The target is a bacterial STAS domain-containing protein: MENKNFTLNFKTSGTVTIVEFSGYLAAGVTERLVPEVESRLVQGCRNFLFDFRGVTMLESAAVAGILSTTEKIVDERQGYLAFCNLNDVSQRVLEMVGVFLYAGCFDTAEEAIAEMTD

The starting binder is a nanobody, numbered sequentially along its chain: DVQLQESGGGLVQAGGSLRLSCAASGSISSFNVLGWWRQAPGKEREFVARILGRRLINLADSVKGRFTISIDSAENTLALQMNRLKPEDTAVYYCFAFSKSSYWGQGTQVTVSS

In silico complex, binder last:
Amino acid sequence: MENKNFTLNFKTSGTVTIVEFSGYLAAGVTERLVPEVESRLVQGCRNFLFDFRGVTMLESAAVAGILSTTEKIVDERQGYLAFCNLNDVSQRVLEMVGVFLYAGCFDTAEEAIAEMTD
Amino acid sequence: DVQLQESGGGLVQAGGSLRLSCAASGSISSFNVLGWWRQAPGKEREFVARILGRRLINLADSVKGRFTISIDSAENTLALQMNRLKPEDTAVYYCFAFSKSSYWGQGTQVTVSS
């Protein structure tokens, strides 16, 4: 069986919903990410931070799901999304697909949260 | 259909300041993403500054501390205040807005002489 080793951990800092990504991000990430983000959007959450500190690999299928989720947050629900702790490869890949036309990018979670809660 | 028009570009000496404005044919406050991008000759268009939801401000590292992005509701414009300009800031500056669709302005030239 082809199971990818990754985790998604959802937590809150004030009004910010933080999604901590860890491990090998492949197509299975999308199957977890989309419904969990949708659930928070239905509950009224509108400020999201995707923290990539633990990410070791990012496959194109996961990138597609992250882009779809970005559109759902920003376009469909008029929410806000930022990323933090991206390594150089992940940042370049997300830049190439146009994610940062619509989302913020910060070095650290602390920097992002400070901007999102002010 | 939204139209965006930049103004305020020009020639300035290094260390100087310029203020760019971007006017929209609709209400500027209706966009959930507003920003400034720039493109120097022979280079790719690069991010400068954005505002998400009138409040969340994200600046490129190269302009932090020097540039300020803001919305002027009275003028119905997006503004970019550029201080302590450097020759490397020379570029065409484009206004960007998003709500359901992406909109780009035609650009305004900023030239910083040494």
């Amino acid at each position: 069986m082809e199971n990818k080793n990754f985790t998604l951990n959802f937590k809150t800092s004030g009004t910010v919903t933080i999604v901590e990504f860890s491990g090998y991000l492949a197509a299975g990430v999308t199957e977890r990410l989309v419904p969990e983000v949708e659930s928070r959007l239905v509950q009224g959450c509108r400020n999201f931070l995707f923290d990539f500190r633990g990410v070791t690999m990012l496959e194109s299928a996961a990138v597609a799901g992250i882009l779809s989720t970005t559109e759902k947050i920003v376009d469909e629900r008029q929410g806000y999304l930022a990323f933090c702790n991206l390594n150089d490869v992940s940042q370049r890949v997300l830049e190439m697909v146009g994610v940062f036309l619509y989302a913020g990018c910060f070095d650290t979670a602390e920097e992002a949260i400070a901007e999102m809660t002010d | 259909d939204v139209q965006l028009q930049e103004s305020g570009g020009g020639l300035v000496q290094a260390g100087g300041s310029l203020r760019l404005s971007c006017a929209a044919s609709g209400s500027i406050s209706s966009f959930n993403v507003l920003g400034w991008w720039r493109q120097a000759p022979g280079k790719e268009r690069e991010f400068v500054a954005r505002i998400l939801g009138r409040r969340l401000i994200n600046l490129a590292d190269s302009v932090k501390g020097r540039f300020t992005i803001s919305i002027d509701s009275a003028e119905n414009t997006l503004a970019l205040q550029m201080n302590r300009l450097k020759p490397e800031d020379t570029a065409v500056y484009y206004c960007f807005a998003f709500s359901k669709s992406s909109y780009w302005g035609q650009g305004t030239q900023v030239t910083v002489s040494s």

All structures and binding outcomes here are computer predictions, not measurements.

## Step 1: N32Y

In the binder's CDR1, Asn32 hydrogen-bonds to the backbone of target Val74. What does N32Y do?

Predicted affinity decreases sharply, and Asn32 stays. The variant has no reliable modelled position on the target. A bulky ring probably cannot fit where the small amide reaches the backbone.

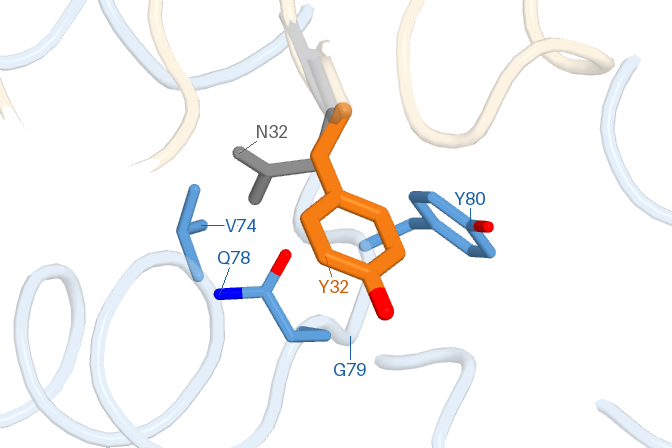
N32Y overlaid on the earlier pose, with the old side chain gray, the new one orange, and target Val74, Gln78, Gly79 and Tyr80 blue. Dashes in these pictures mark polar contacts in a single prediction; the description keeps to bonds found in a majority of the models.

## Step 2: F96L

Phe96 in CDR3 rests against target Leu101. How does F96L fare?

The variant is predicted to bind more weakly and is dropped. Its placement is uncertain, but leucine, though still hydrophobic, may cover less of Leu101 than the ring does.

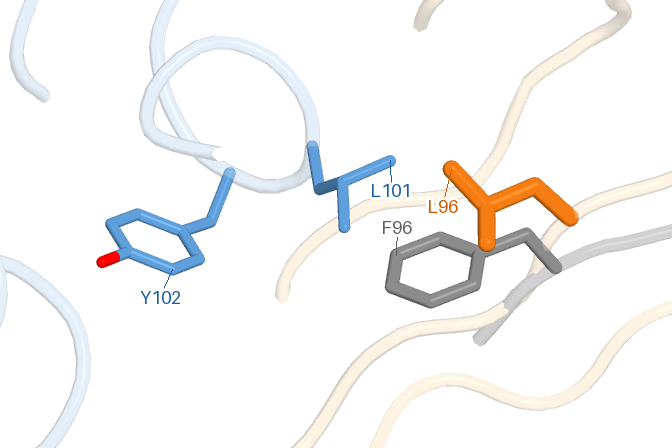
F96L beside target Leu101 and Tyr102.

## Step 3: L56Y

Leu56 in CDR2 lies against target Phe106 and Met116. What follows from L56Y?

The edit is predicted to be very damaging and is discarded. No dependable complex emerges. Tyrosine may be too large and polar for this hydrophobic spot.

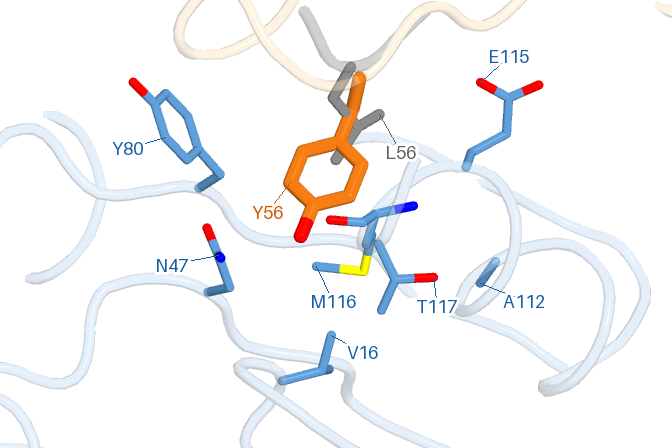
L56Y overlaid on the earlier pose, near target Tyr80, Glu115 and Met116.

## Step 4: I57R

Ile57 in CDR2 only grazes target Phe106 and Glu115. What does I57R change?

Predicted affinity is about the same, so the starting sequence remains the best design so far. Arginine skims the same residues, apparently without forming a salt bridge to Glu115.

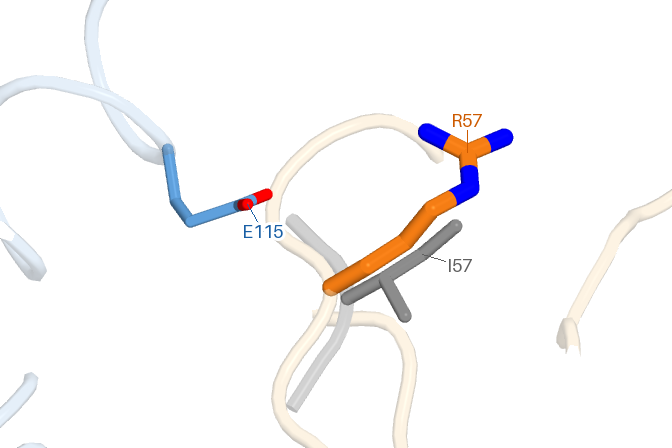
I57R beside target Glu115.

## Step 5: S102P

The binder's Ser102, in CDR3, hydrogen-bonds to the target's Tyr102. What happens with S102P?

Predicted affinity is lower, and serine stays. The new contacts are uncertain. Proline lacks the hydroxyl and restricts the backbone, and either could explain the loss.

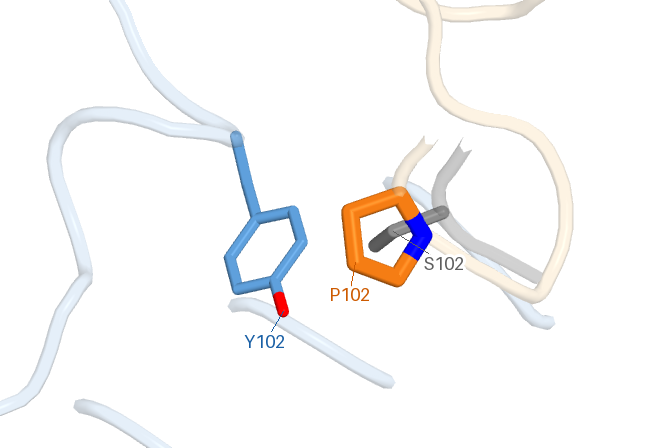
S102P beside target Tyr102.

## Step 6: N32E

N32E puts an acid in place of the binder amide that bonds to the backbone of target Val74. How does the design respond?

It is predicted to bind far more weakly, and the edit is dropped. No clear binding arrangement appears. Glutamate is longer and cannot donate a side-chain hydrogen bond, so it probably suits this backbone contact poorly.

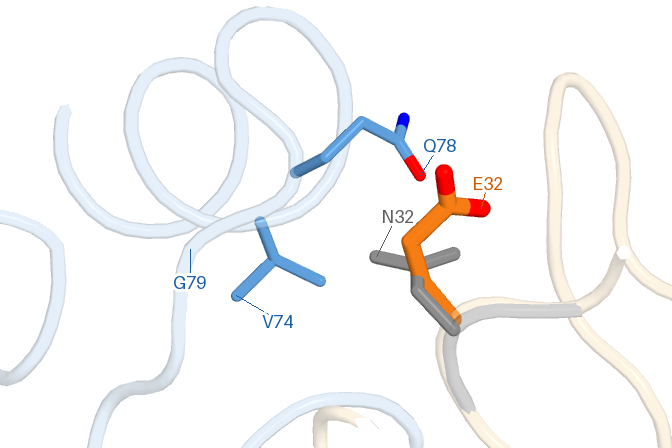
N32E overlaid on the earlier pose, near target Val74, Gln78 and Gly79.

## Step 7: R50S

Arg50 in CDR2 hydrogen-bonds to the backbone of target Phe100 and Ala103, and leans on Ala103. What does R50S do?

It is expected to hurt greatly, so arginine stays. The variant cannot be placed reliably. Serine is presumably too short to reach the backbone carbonyls available to arginine.

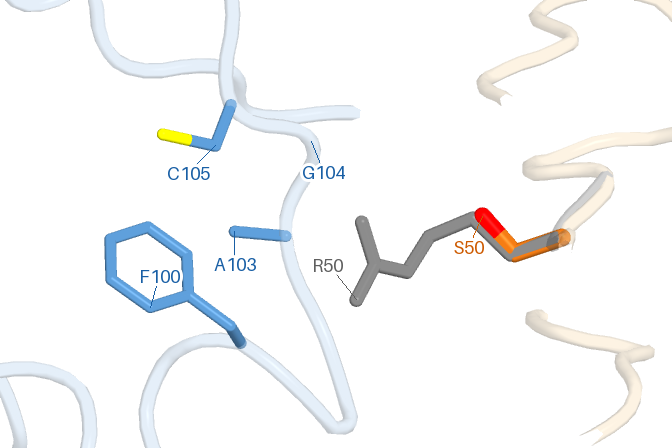
R50S overlaid on the earlier pose, near target Phe100, Ala103, Gly104 and Cys105.

## Step 8: S102M

S102M swaps the binder serine that bonds to target Tyr102 for a flexible, nonpolar side chain. What results?

Predicted affinity decreases, and the edit is set aside. Methionine only brushes target Leu101 and Tyr102, while binder Leu56 loses contact with target Phe106. Such light contact seems not to repay the lost hydrogen bond.

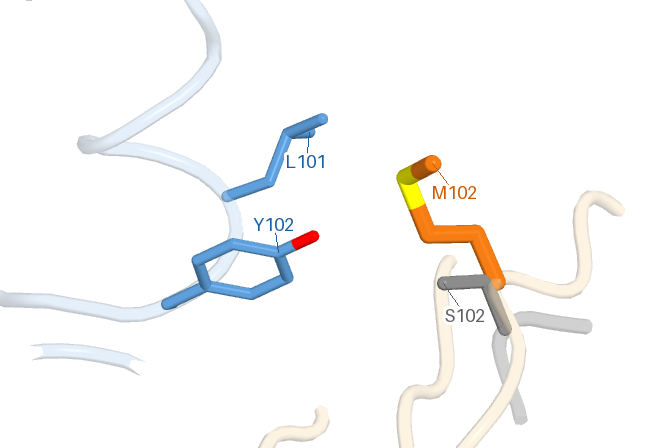
S102M beside target Leu101 and Tyr102.

## Step 9: N58Y

Asn58 in CDR2 sits against target Gly104 and Phe106 and hydrogen-bonds to the backbone of Cys105 between them. How does N58Y fare?

Predicted affinity is much lower, so Asn58 stays. The modelled complex is unreliable, but a ring probably cannot reproduce the amide's close fit against this strand.

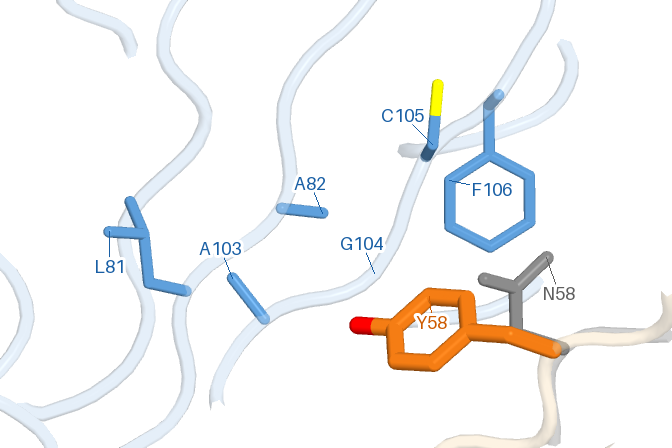
N58Y near target Gly104, Cys105 and Phe106.

## Step 10: N58D

N58D keeps the shape of binder Asn58 but brings a negative charge to its bond with target Cys105. What is the effect?

The edit is predicted to be damaging and is not kept. The binding geometry is again uncertain. Shape alone seems insufficient, perhaps because the strand needs the amide's hydrogen-bond donor or disfavors a buried charge.

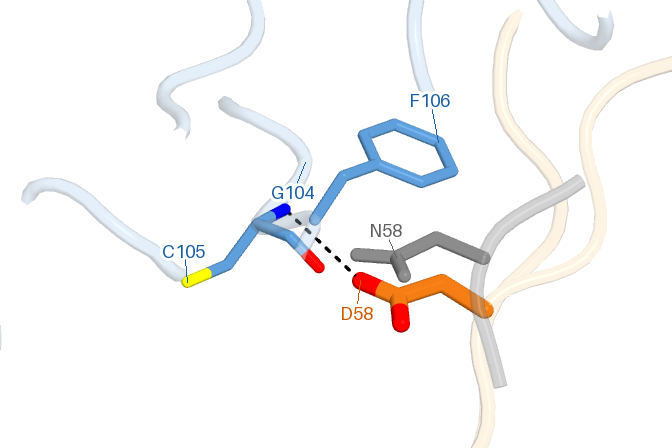
N58D beside target Gly104, Cys105 and Phe106.

## Step 11: L56I

L56I moves the branch point of the binder leucine touching target Phe106 and Met116. What comes of it?

Predicted affinity increases, making this the best design so far. Ile56 contacts target Tyr80, Glu115 and Met116. Elsewhere, binder Arg55 gains a hydrogen bond to the backbone of target Met116, the backbone of binder Ile57 bonds to target Glu115, and binder Lys64 forms a salt bridge with target Asp107. The new shape may let CDR2 settle closer to the target's last helix.

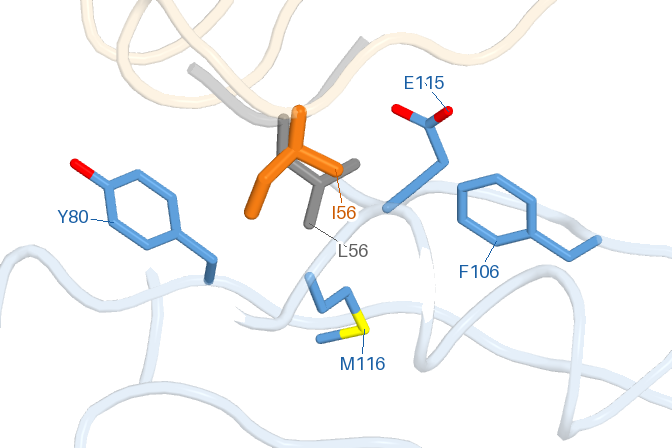
L56I among target Tyr80, Phe106, Glu115 and Met116.

## Step 12: R50I

Binder Arg50 now bonds to the backbone of target Phe100 and lies against Phe100, Ala103 and Gly104. What does R50I do?

The variant is predicted to bind much more weakly than the L56I design and is discarded. It finds no convincing position on the target. Isoleucine lacks both arginine's reach and its hydrogen-bond donors, which this site appears to need.

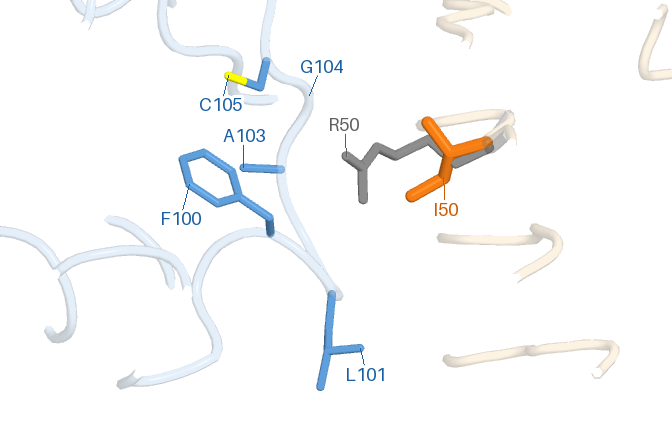
R50I overlaid on the earlier pose, near target Phe100, Ala103 and Gly104.

## Step 13: I57R

With L56I in place, the backbone of binder Ile57 hydrogen-bonds to target Glu115. How does I57R fare here?

It is predicted to be advantageous and joins L56I in the best design so far. Arg57 keeps the backbone bond, and the binder's framework Trp37 gains contact with target Phe100. The contacts at position 57 do not explain the gain, though general attraction to this acidic region may contribute. The same edit is neutral in step 4, so its value appears to depend on its neighbor.

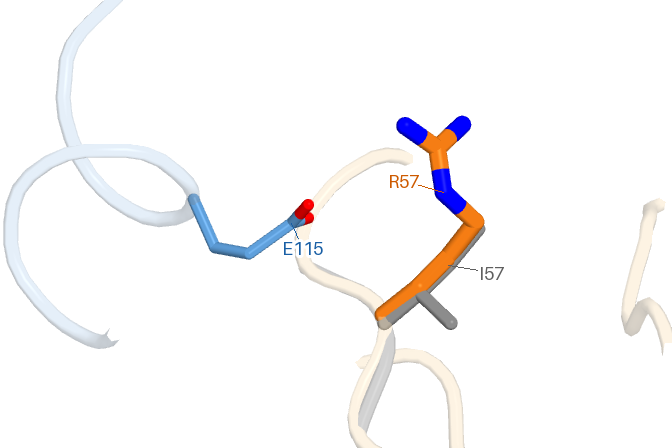
I57R next to target Glu115.

## Step 14: N58L

Binder Asn58 lies along target Gly104, Cys105 and Phe106, still bonded to the Cys105 backbone. What follows from N58L?

Predicted affinity decreases steeply, and asparagine is retained. No trustworthy arrangement is found. Leucine is similar in size but nonpolar, which again suggests that the amide's hydrogen bonding matters.

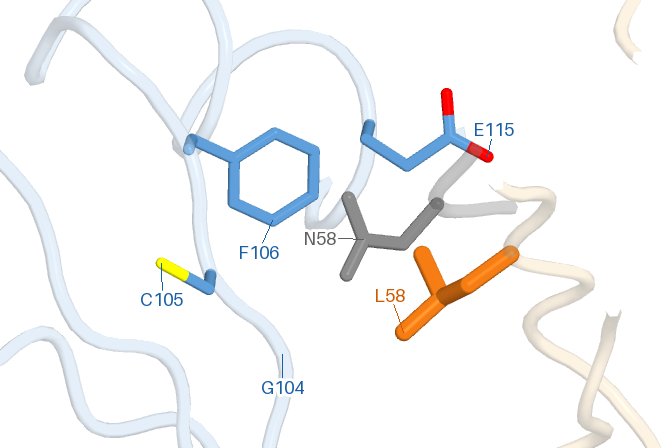
N58L near target Gly104, Cys105, Phe106 and Glu115.

## Step 15: F98Y

Phe98 in CDR3 nestles against target Val74, Asp75 and Tyr102. What happens when F98Y adds a hydroxyl?

The variant is predicted to bind far more tightly and becomes the best design so far. Tyr98 keeps those contacts and hydrogen-bonds to Asp75, which binder Lys100 now also touches. Binder Asn32 loses its bond to target Val74, and binder Trp37 its contact with target Phe100. Pairing a hydroxyl with the carboxylate while preserving the ring's fit likely outweighs those losses.

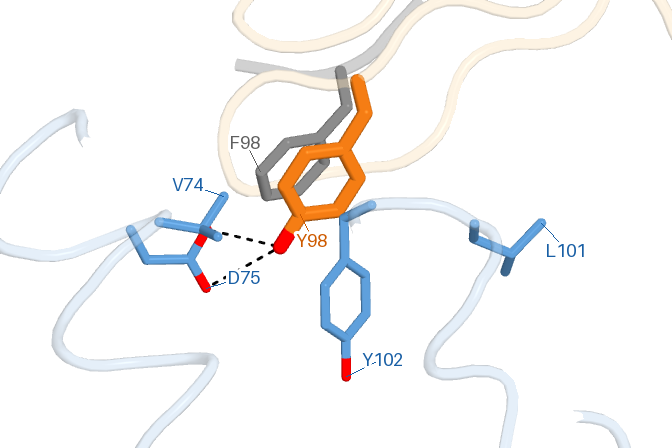
F98Y among target Val74, Asp75, Leu101 and Tyr102.

## Step 16: S99G

Ser99 in CDR3 makes no lasting contact with the target. What does S99G do?

The edit is expected to hurt and is left out. Gly99 only grazes target Asp75, and binder Lys100 loses its packing there, although binder Asn32 regains its bond to target Val74. Glycine may loosen the loop that positions Tyr98 and Lys100.

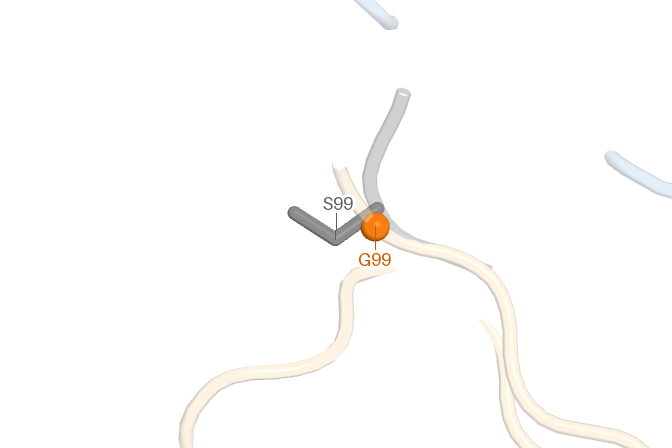
S99G, with no target residue close enough to draw.

## Step 17: R55K

Arg55 in CDR2 bonds to the backbone of target Met116 and touches target Asp118. What is the effect of R55K?

It is predicted to be tolerated, with no clear gain, so Arg55 stays. Lysine makes only glancing contact with target Glu115 and Asp118, and binder Tyr98 loses contact with target Val74. Arginine's bond may contribute little here, or a positive charge may suffice.

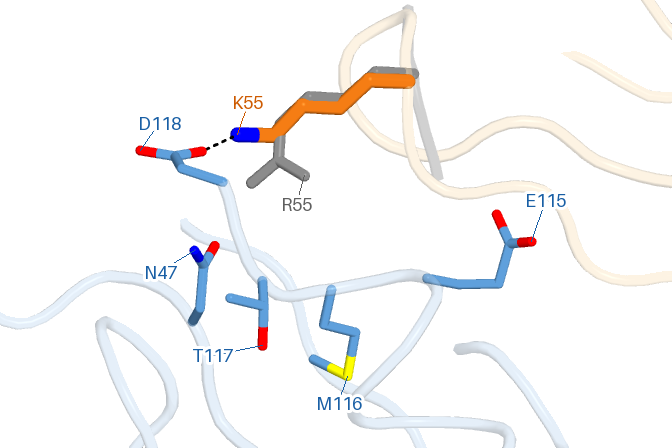
R55K near target Glu115, Met116 and Asp118.

## Step 18: I56R

Binder Ile56 fits against target Tyr80, Glu115 and Met116. How does I56R fare?

Predicted affinity is far lower, and isoleucine stays. Yet Arg56 keeps those contacts and adds hydrogen bonds to target Asn47 and the backbone of Glu115 and Met116, plus a salt bridge with Asp118. Binder Arg55 loses its bond to Met116, while binder Asn32 bonds to target Val74 again. These contacts do not explain the drop, but confining a long, charged side chain here may cost more than the bonds return.

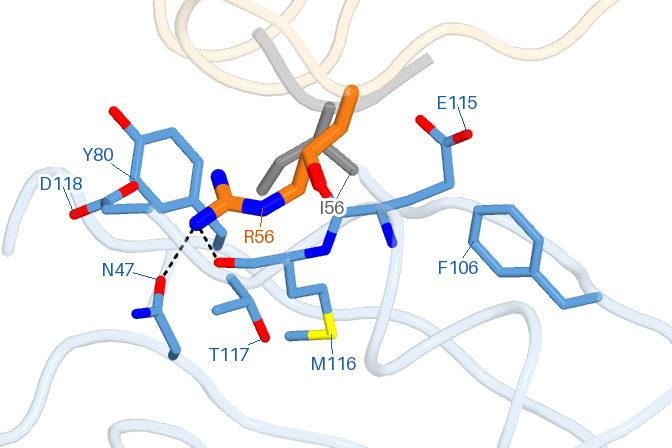
I56R among target Asn47, Tyr80, Glu115, Met116 and Asp118.

## What this target wants

The best design overall carries L56I, I57R and F98Y, and is predicted to bind far more tightly than the start: DVQLQESGGGLVQAGGSLRLSCAASGSISSFNVLGWWRQAPGKEREFVARILGRRIRNLADSVKGRFTISIDSAENTLALQMNRLKPEDTAVYYCFAYSKSSYWGQGTQVTVSS

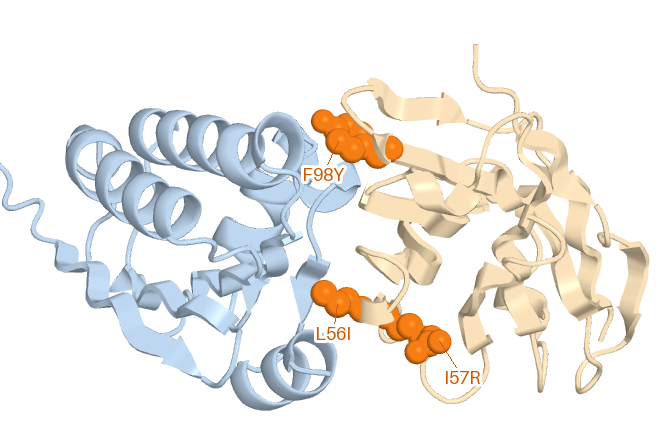
The final complex, with the target pale blue, the binder pale orange and the side chains that differ from the start as orange spheres.

In CDR2, the predictions favor side chains that hydrogen-bond to the target's backbone: the long Arg50 at Phe100 and Ala103, and the neutral amide of Asn58 at Cys105. Binder position 56 does best with a compact hydrophobic isoleucine, and beside it arginine is favored at 57. Position 55 accepts arginine or lysine.

In CDR3, they favor aromatic rings, with Phe96 against target Leu101 and Tyr98 both packing and bonding at target Asp75. The binder's Val33, Trp37 and Trp104 also cover target Leu101 and Tyr102, though they are untested. In CDR1, the small Asn32 is preferred, and in the final model it touches target Val74 and bonds to Gln78.

The predictions argue against larger side chains at binder positions 32 and 56, smaller ones at 50 and 96, and losing the amide at 58. They also favor keeping Ser99 and Ser102, even though neither makes a steady target contact in the final model.